# Designing a minibinder against a bacterial polyketide cyclase / dehydrase and lipid transport protein

Target sequence: MSVGSRAGTVVFTVRAEGPSPVARSYAYLADPRTRPEWQSSLRRIEDLRGDGEVGTTWTDVTTAGVRPRMEITEVETDRVWTEVGRWRAVRAELRMVFTPTAAGGTAVVADVRLELPGPLAPVAWGLRLVAPYAVRADLRGALRKA

Starting binder sequence: MSEEEEEEEDLREFLRAAKIAMEVMAEMGVEAILKILADSKDDDGDGEEYIRRLVEDMLDLVRVFFHQVIEQVKKHQ

Predicted starting complex, target first:
């Protein structure tokens, strides 16, 4: 049973909060160089081109050996970060929105869209079931480190 | 609830989801492979290369899935 997605397309949203103010949280999470410190599946990045503006690109080197090329597609400092990754016929988009909490910390809403060719739907389904938990756990860790 | 209790519950939820995901992937994977084979029988000489690339992509993504499981377990000891 899909959630209204086309075959091979996965969409989900997760939420996490942390104690650090928005400016610190954004600076830490919206930085490809710090991503390996908190994203569990990421071993390192390579070939960073740009200074964090829209159009900045780099290669993720994942623990599984998959090496997507990543690009920043949307930036609003202290509020919005969007990145898109491409690996073969797979496209992944992550959009993070940062808002302050009443306690002076940060709430992040992460919207994920993963597009795979239709014949890969079994794996898309598998990823749909586990990825929200993994992303939320990683975001919680990142927000604590910020 | 303590931070350790929250993280332990998160891991249990993740592992339940991972179990279901593996069962679904196995059931759907057989059907997907059969469909790929049926579709490729009507192709020209490039059908074998298409199948190989698709299977390789699927295997790499399954590896991504299992690495997610491994990394989440390591995160919680």

All structures and binding outcomes described here are computed predictions, with no experimental measurements behind them.

## Design 1: E3K/F14W/A21Y

The predicted grip of the E3K/F14W/A21Y variant on the target loosened greatly. In helix 1 of the starting binder, Glu3 had formed a salt bridge with target Arg144, Phe14 had packed against target Val130 and Tyr133, and Ala21 had lain against target Gly126 and Leu129. The variant could not be placed reliably. Charge reversal and crowding by larger rings were both plausible causes, but could not be separated. The starting sequence remained the working design.

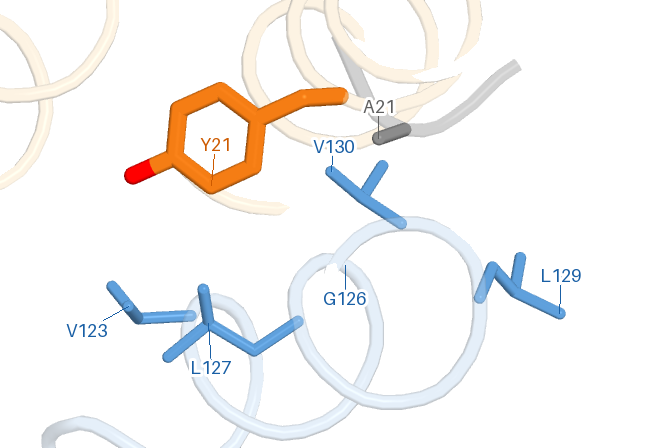
Close-up of A21Y near target Gly126, Leu129 and Val130, with the old side chain gray, the new one orange and target residues blue. Each close-up shows one of several predicted models, with close polar atoms joined by dashes; some don't hold up in repeat predictions, and the text doesn't count them.

## Design 2: F65Y

The modelled interface after F65Y was far less stable. Phe65, in binder helix 2, had rested on target Gly126, Leu127 and Val130, and with tyrosine no dependable binding geometry emerged. The only addition was a hydroxyl, which probably gave up water in this nonpolar patch without finding a hydrogen-bond partner. Phe65 was kept.

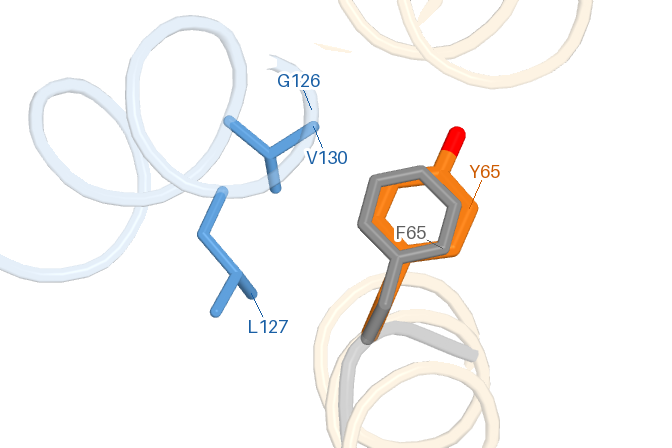
Close-up of F65Y with target Gly126, Leu127 and Val130.

## Design 3: A17S

Predicted affinity after A17S stood about level with that of the working design. In helix 1, Ala17 had packed against target Tyr133, whereas serine only grazed target Leu129 and Val130. Binder Gln72 picked up Tyr133 as binder Glu13 left it, and the salt bridges from binder Glu3 and Asp10 disappeared. The contacts shifted without evident benefit, and the mutation was not adopted.

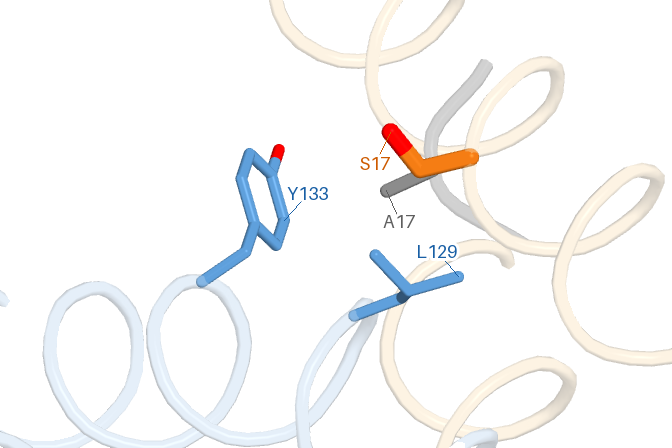
Close-up of A17S with target Leu129 and Tyr133.

## Design 4: L61V/V64A

With L61V/V64A, predicted binding worsened severely. In helix 2, Leu61 had contacted target Trp87 and Val123, while binder Val64 had contacted target Ala64 and Val66. The variant's position on the target was uncertain. Both mutations shortened hydrophobic side chains and probably left gaps in the packing, though their separate costs were unknown. Both were discarded.

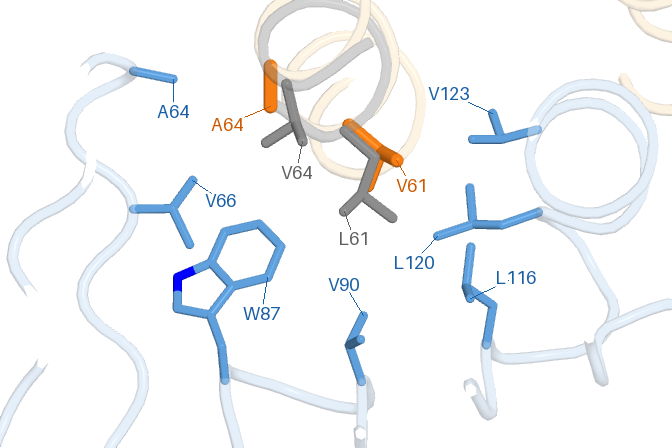
Close-up of L61V/V64A with target residues including Ala64, Val66, Trp87 and Val123.

## Design 5: K75E

The K75E mutation reduced predicted affinity for the target. Lys75, at the end of helix 2, had formed a salt bridge with target Asp138 and a hydrogen bond to the backbone of target Ala137. No trustworthy complex was obtained with glutamate, which presumably could replace neither interaction and brought a negative charge toward Asp138. Lys75 stayed.

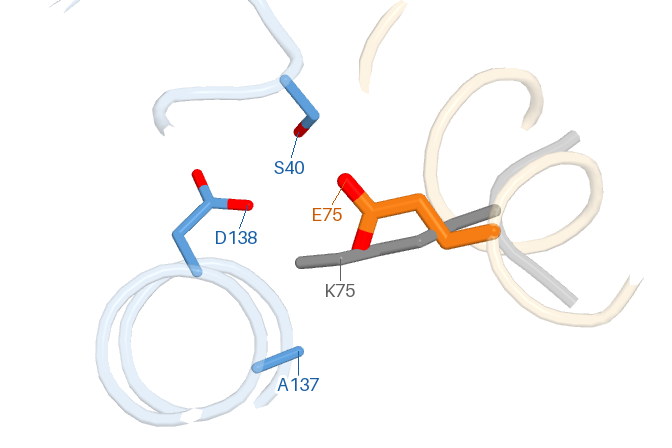
Close-up of K75E with target Ser40, Ala137 and Asp138.

## Design 6: I20F/K75N

Compared with the working design, the binder carrying I20F/K75N showed a loss of predicted affinity. Ile20, in helix 1, had only brushed target Leu129, and the variant's placement was too uncertain to show where phenylalanine lay. Asparagine is short and neutral, so it could not replace the salt bridge from Lys75 to target Asp138. This fitted the K75E result, although I20F may also have contributed. Neither mutation was kept.

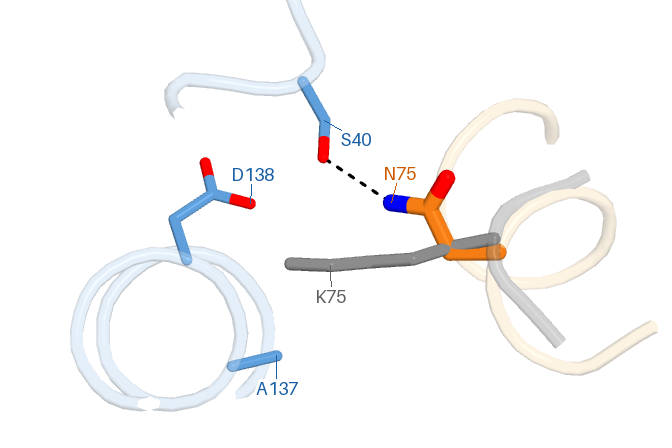
Close-up of K75N with target Ser40, Ala137 and Asp138.

## Design 7: A21V/Q72H

The modelled grip of the A21V/Q72H variant loosened sharply. Binder Ala21 had sat against target Gly126 and Leu129, and Gln72, in helix 2, against target Ala134. The variant found no convincing binding position and was set aside. As in design 1, enlarging residue 21 accompanied a large loss, hinting at limited room there, but neither design isolated that mutation.

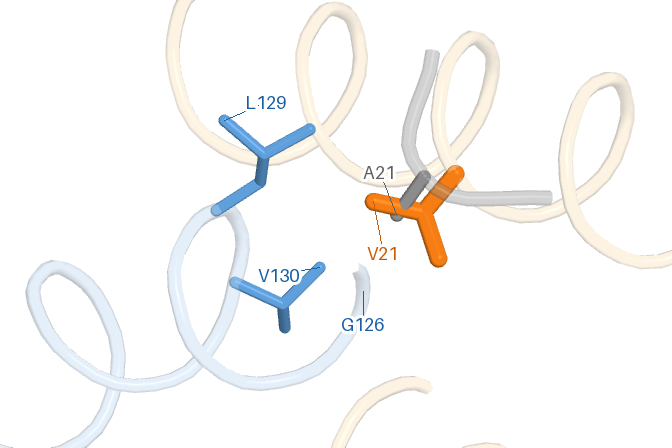
Close-up of A21V with target Gly126, Leu129 and Val130.

## Design 8: A32E

The predicted interface after A32E was more stable. Binder Ala32 had packed against target Pro122, and the longer glutamate lay against target Pro119, probably through its methylene groups. Binder Gln72 gained contact with target Tyr133. Meanwhile, the salt bridges from binder Glu3 and Glu7 to target Arg144, and from Asp10 to target Arg140, were lost, suggesting that they were dispensable. This variant became the working design.

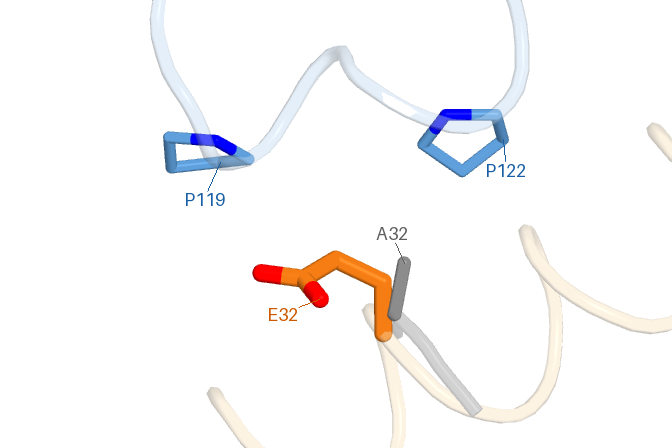
Close-up of A32E with target Pro119 and Pro122.

## Design 9: A21G

Predicted affinity after A21G stood above that of the working design. Binder Ala21 had packed against target Gly126 and Leu129, which glycine scarcely touched, but binder Gln68 now reached target Val130. Glycine usually destabilizes a helix, yet here removing a methyl group may have let the binder settle more comfortably against the target helix. That reading agreed with the losses in designs carrying tyrosine or valine here. A21G was carried forward.

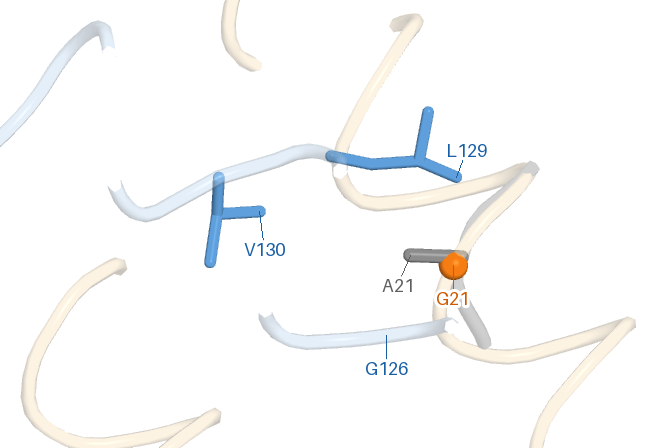
Close-up of A21G with target Gly126, Leu129 and Val130.

## Design 10: L11N/A18V

With L11N/A18V, computed binding worsened greatly. In helix 1, Leu11 had grazed target Tyr133, and asparagine made no lasting target contact. Residue 18 skimmed target Val130 as either alanine or valine. Binder Asp10, Glu13 and Ala17 gained contacts, while Asp57, Gln68 and Gln72 in helix 2 lost some. The binder may have tilted, or its own core may have suffered, but the contacts did not explain so large a loss. The pair was dropped.

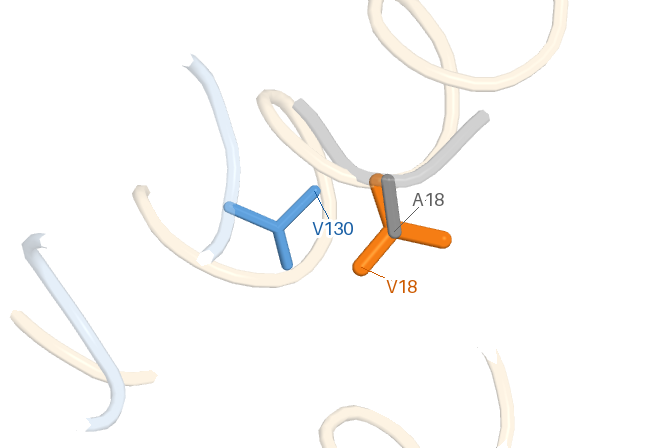
Close-up of A18V with target Val130.

## Design 11: I36L/Q72Y

The I36L/Q72Y mutations enhanced predicted affinity. Binder Leu36 packed against target Pro119, which Ile36 had by then only grazed. Binder Tyr72 gave up the glutamine's hydrogen bond to target Asp138, but kept contact with target Tyr133 and Ala134 and extended to Ala137. Helix 1 also gained contacts through Asp10, Glu13 and Ala17. Broader nonpolar packing at either end of the interface could account for the gain, and both mutations entered the working design.

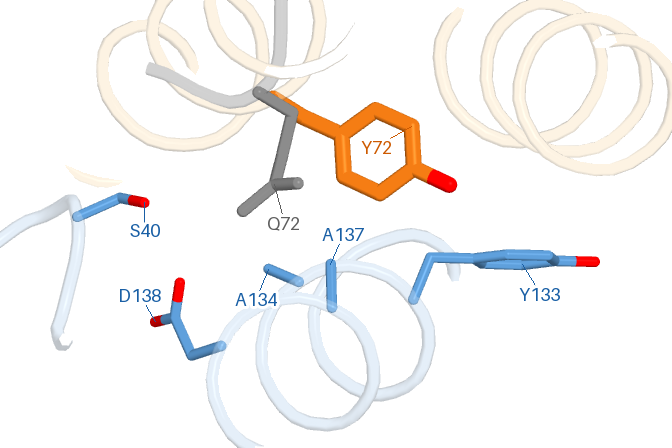
Close-up of Q72Y with target residues including Tyr133, Ala134, Ala137 and Asp138.

## Design 12: M25L

Relative to the working design, the binder carrying M25L showed a large loss of predicted affinity. Met25, in helix 1, had packed against target Val123 and Gly126, but leucine retained only Val123. Binder Val24 and Met28 also lost contact with target Trp125. Methionine's flexible, unbranched chain apparently fitted where branched leucine could not, despite their similar hydrophobicity. Met25 was retained.

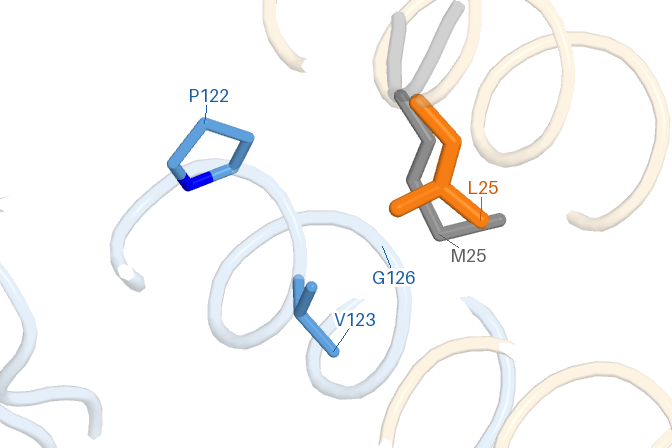
Close-up of M25L with target Pro122, Val123 and Gly126.

## Design 13: A17N/M28E/H67V

The predicted grip of the A17N/M28E/H67V variant tightened. Binder Asn17 kept alanine's packing against target Leu129 and added a hydrogen bond to its backbone, which Ser17 had not made in design 3. Binder Glu28 kept methionine's contact with target Pro122 but lost Trp125. Binder Val67 still packed against target Thr63 and Ala64, without histidine's hydrogen bond to Thr63.

Elsewhere, binder Glu13 gained a hydrogen bond to target Tyr133, and Met58 reached target Val123. The new interactions may have outweighed those lost, but no single mutation could be credited. All three were carried forward.

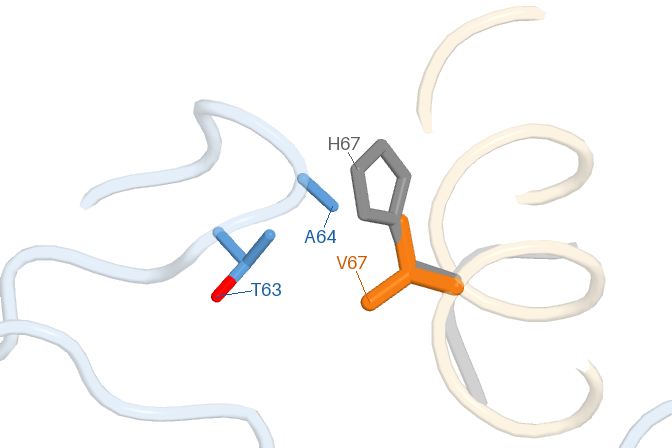
Close-up of H67V with target Thr63 and Ala64.

## Design 14: E13W/D60N

The computed interface after E13W/D60N was much less stable. Binder Glu13 had packed against and hydrogen-bonded to target Tyr133, while Asp60, in helix 2, had contacted target Trp87 and formed a salt bridge with Arg88. The variant could not be positioned with confidence. A bulky indole may have disrupted the Tyr133 contact, and asparagine removed the charge at position 60, but their effects were not separable. The working design was unchanged.

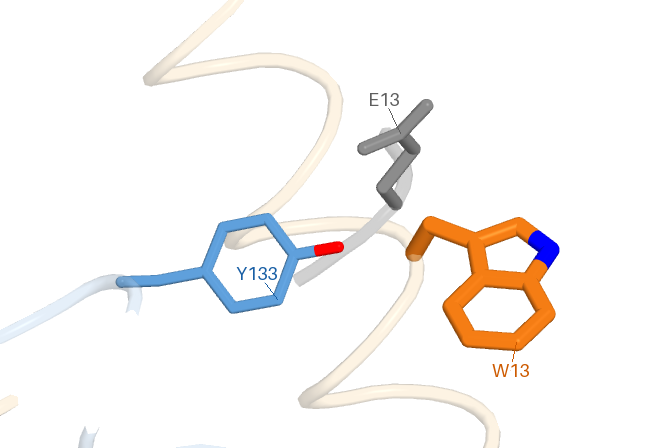
Close-up of E13W with target Tyr133, the variant overlaid on the earlier design's pose.

## Design 15: F65R

Predicted affinity after F65R stood far below that of the working design. Binder Phe65 had still covered target Gly126, Leu127 and Val130, and arginine yielded no credible complex. Burying a charged group against this nonpolar surface was probably costly, as burying a hydroxyl had seemed to be in design 2. The mutation was rejected.

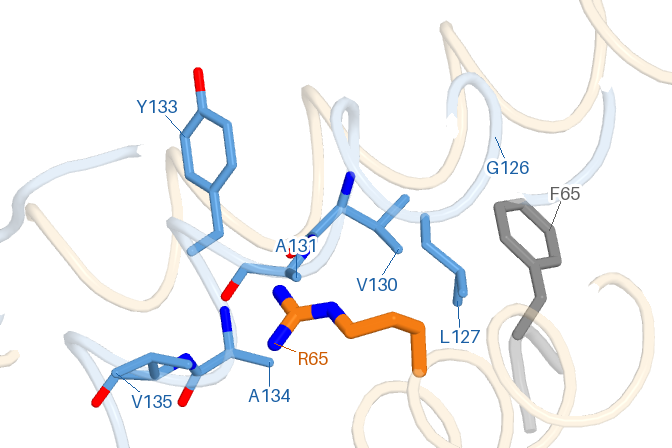
Close-up of F65R with target residues including Gly126, Leu127 and Val130, the variant overlaid on the earlier design's pose.

## Design 16: F65W

With F65W, predicted binding held about steady. Tryptophan preserved phenylalanine's packing against target Gly126, Leu127 and Val130 and added a hydrogen bond to the Gly126 backbone, while binder Met58 lost target Val123. Size alone therefore seemed unlikely to explain the tyrosine and arginine results. The indole was probably tolerated because it is largely nonpolar and its NH found a partner. With no clear gain, Phe65 stayed.

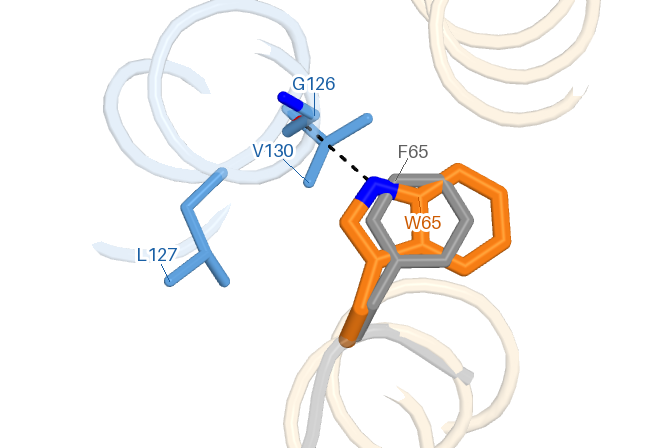
Close-up of F65W with target Gly126, Leu127 and Val130.

## Design 17: V24I/D60K

The V24I/D60K mutations enhanced predicted affinity. In helix 1, Val24 had only skimmed target Pro122 and Trp125, whereas isoleucine packed against Pro122. Binder Lys60 gave up aspartate's salt bridge with target Arg88 but lay against target Val66 and Trp87, probably using its long aliphatic stem. Binder Glu32 gained packing on Pro122 and Asp57 on Arg88, while Met58 and Leu61 lost target Val123.

The salt bridge at position 60 thus appeared dispensable, which cast suspicion on E13W in design 14. Both mutations joined the working design, their separate contributions unresolved.

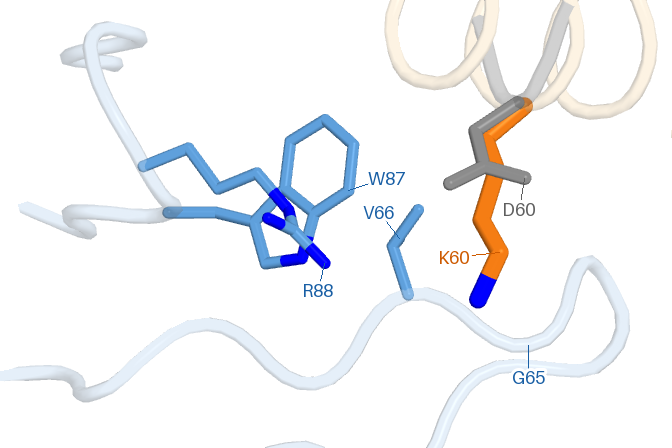
Close-up of D60K with target Gly65, Val66, Trp87 and Arg88.

## Design 18: D57L/K60D

Compared with the working design, the binder carrying D57L/K60D showed a steep loss of predicted affinity. Asp57, in helix 2, had packed against target Trp87 and Arg88 and formed a salt bridge with the latter, while binder Lys60 had contacted target Val66 and Trp87. No reliable bound arrangement was found. Earlier working designs had accommodated Asp60, so losing Asp57 was the likelier cause, although it was not tested alone. Neither mutation was adopted.

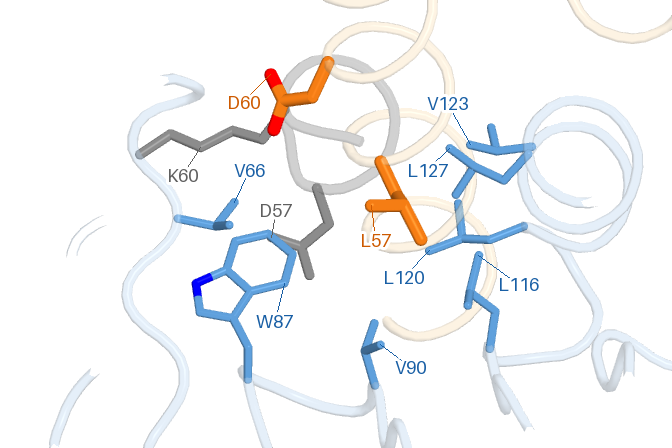
Close-up of D57L/K60D with target residues including Val66 and Trp87, the variant overlaid on the earlier design's pose.

## The final design

Design 17 was the best overall, with a confidently modelled interface and predicted binding far stronger than at the start. It carried A17N/A21G/V24I/M28E/A32E/I36L/D60K/H67V/Q72Y.

Final binder sequence: MSEEEEEEEDLREFLRNAKIGMEIMAEEGVEEILKLLADSKDDDGDGEEYIRRLVEDMLKLVRVFFVQVIEYVKKHQ

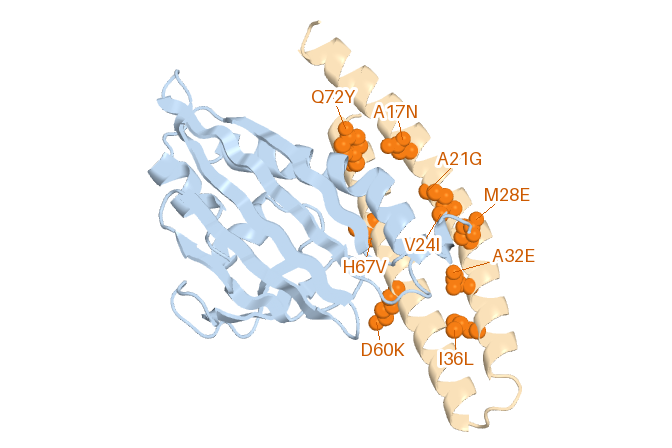
The whole final complex, with the target pale blue, the binder pale orange and side chains that differ from the start shown as orange spheres.

## What the predictions favor against this target

The predictions favored close nonpolar packing on the target helix spanning Val123 to Val130. The clearest requirements in the binder were flexible methionine at 25, a largely nonpolar aromatic at 65 (phenylalanine or tryptophan) and minimal bulk at 21, where glycine did best.

Around this center, the favored binder placed Ile24, Glu28, Glu32 and Leu36 against target Pro119 or Pro122, and Phe14 and Tyr72 against target Tyr133. Binder Lys60, Leu61 and Val64 covered the patch around target Val66 and Trp87. Polar contacts came from binder Lys75 to target Asp138, Asp57 to target Arg88, Glu13 to target Tyr133, and Asn17 to the backbone of target Leu129. Apart from Glu32 and Lys75, support for these residues came from contacts or combined mutations and was less certain.

The predictions argued against leucine at binder position 25, tyrosine or arginine at 65, and an acidic residue at 75. More tentatively, they disfavored enlarging residue 21, shortening residues 61 and 64 together, and removing the charge at 57. They gave little reason to preserve the salt bridges to target Arg144 at the expense of packing.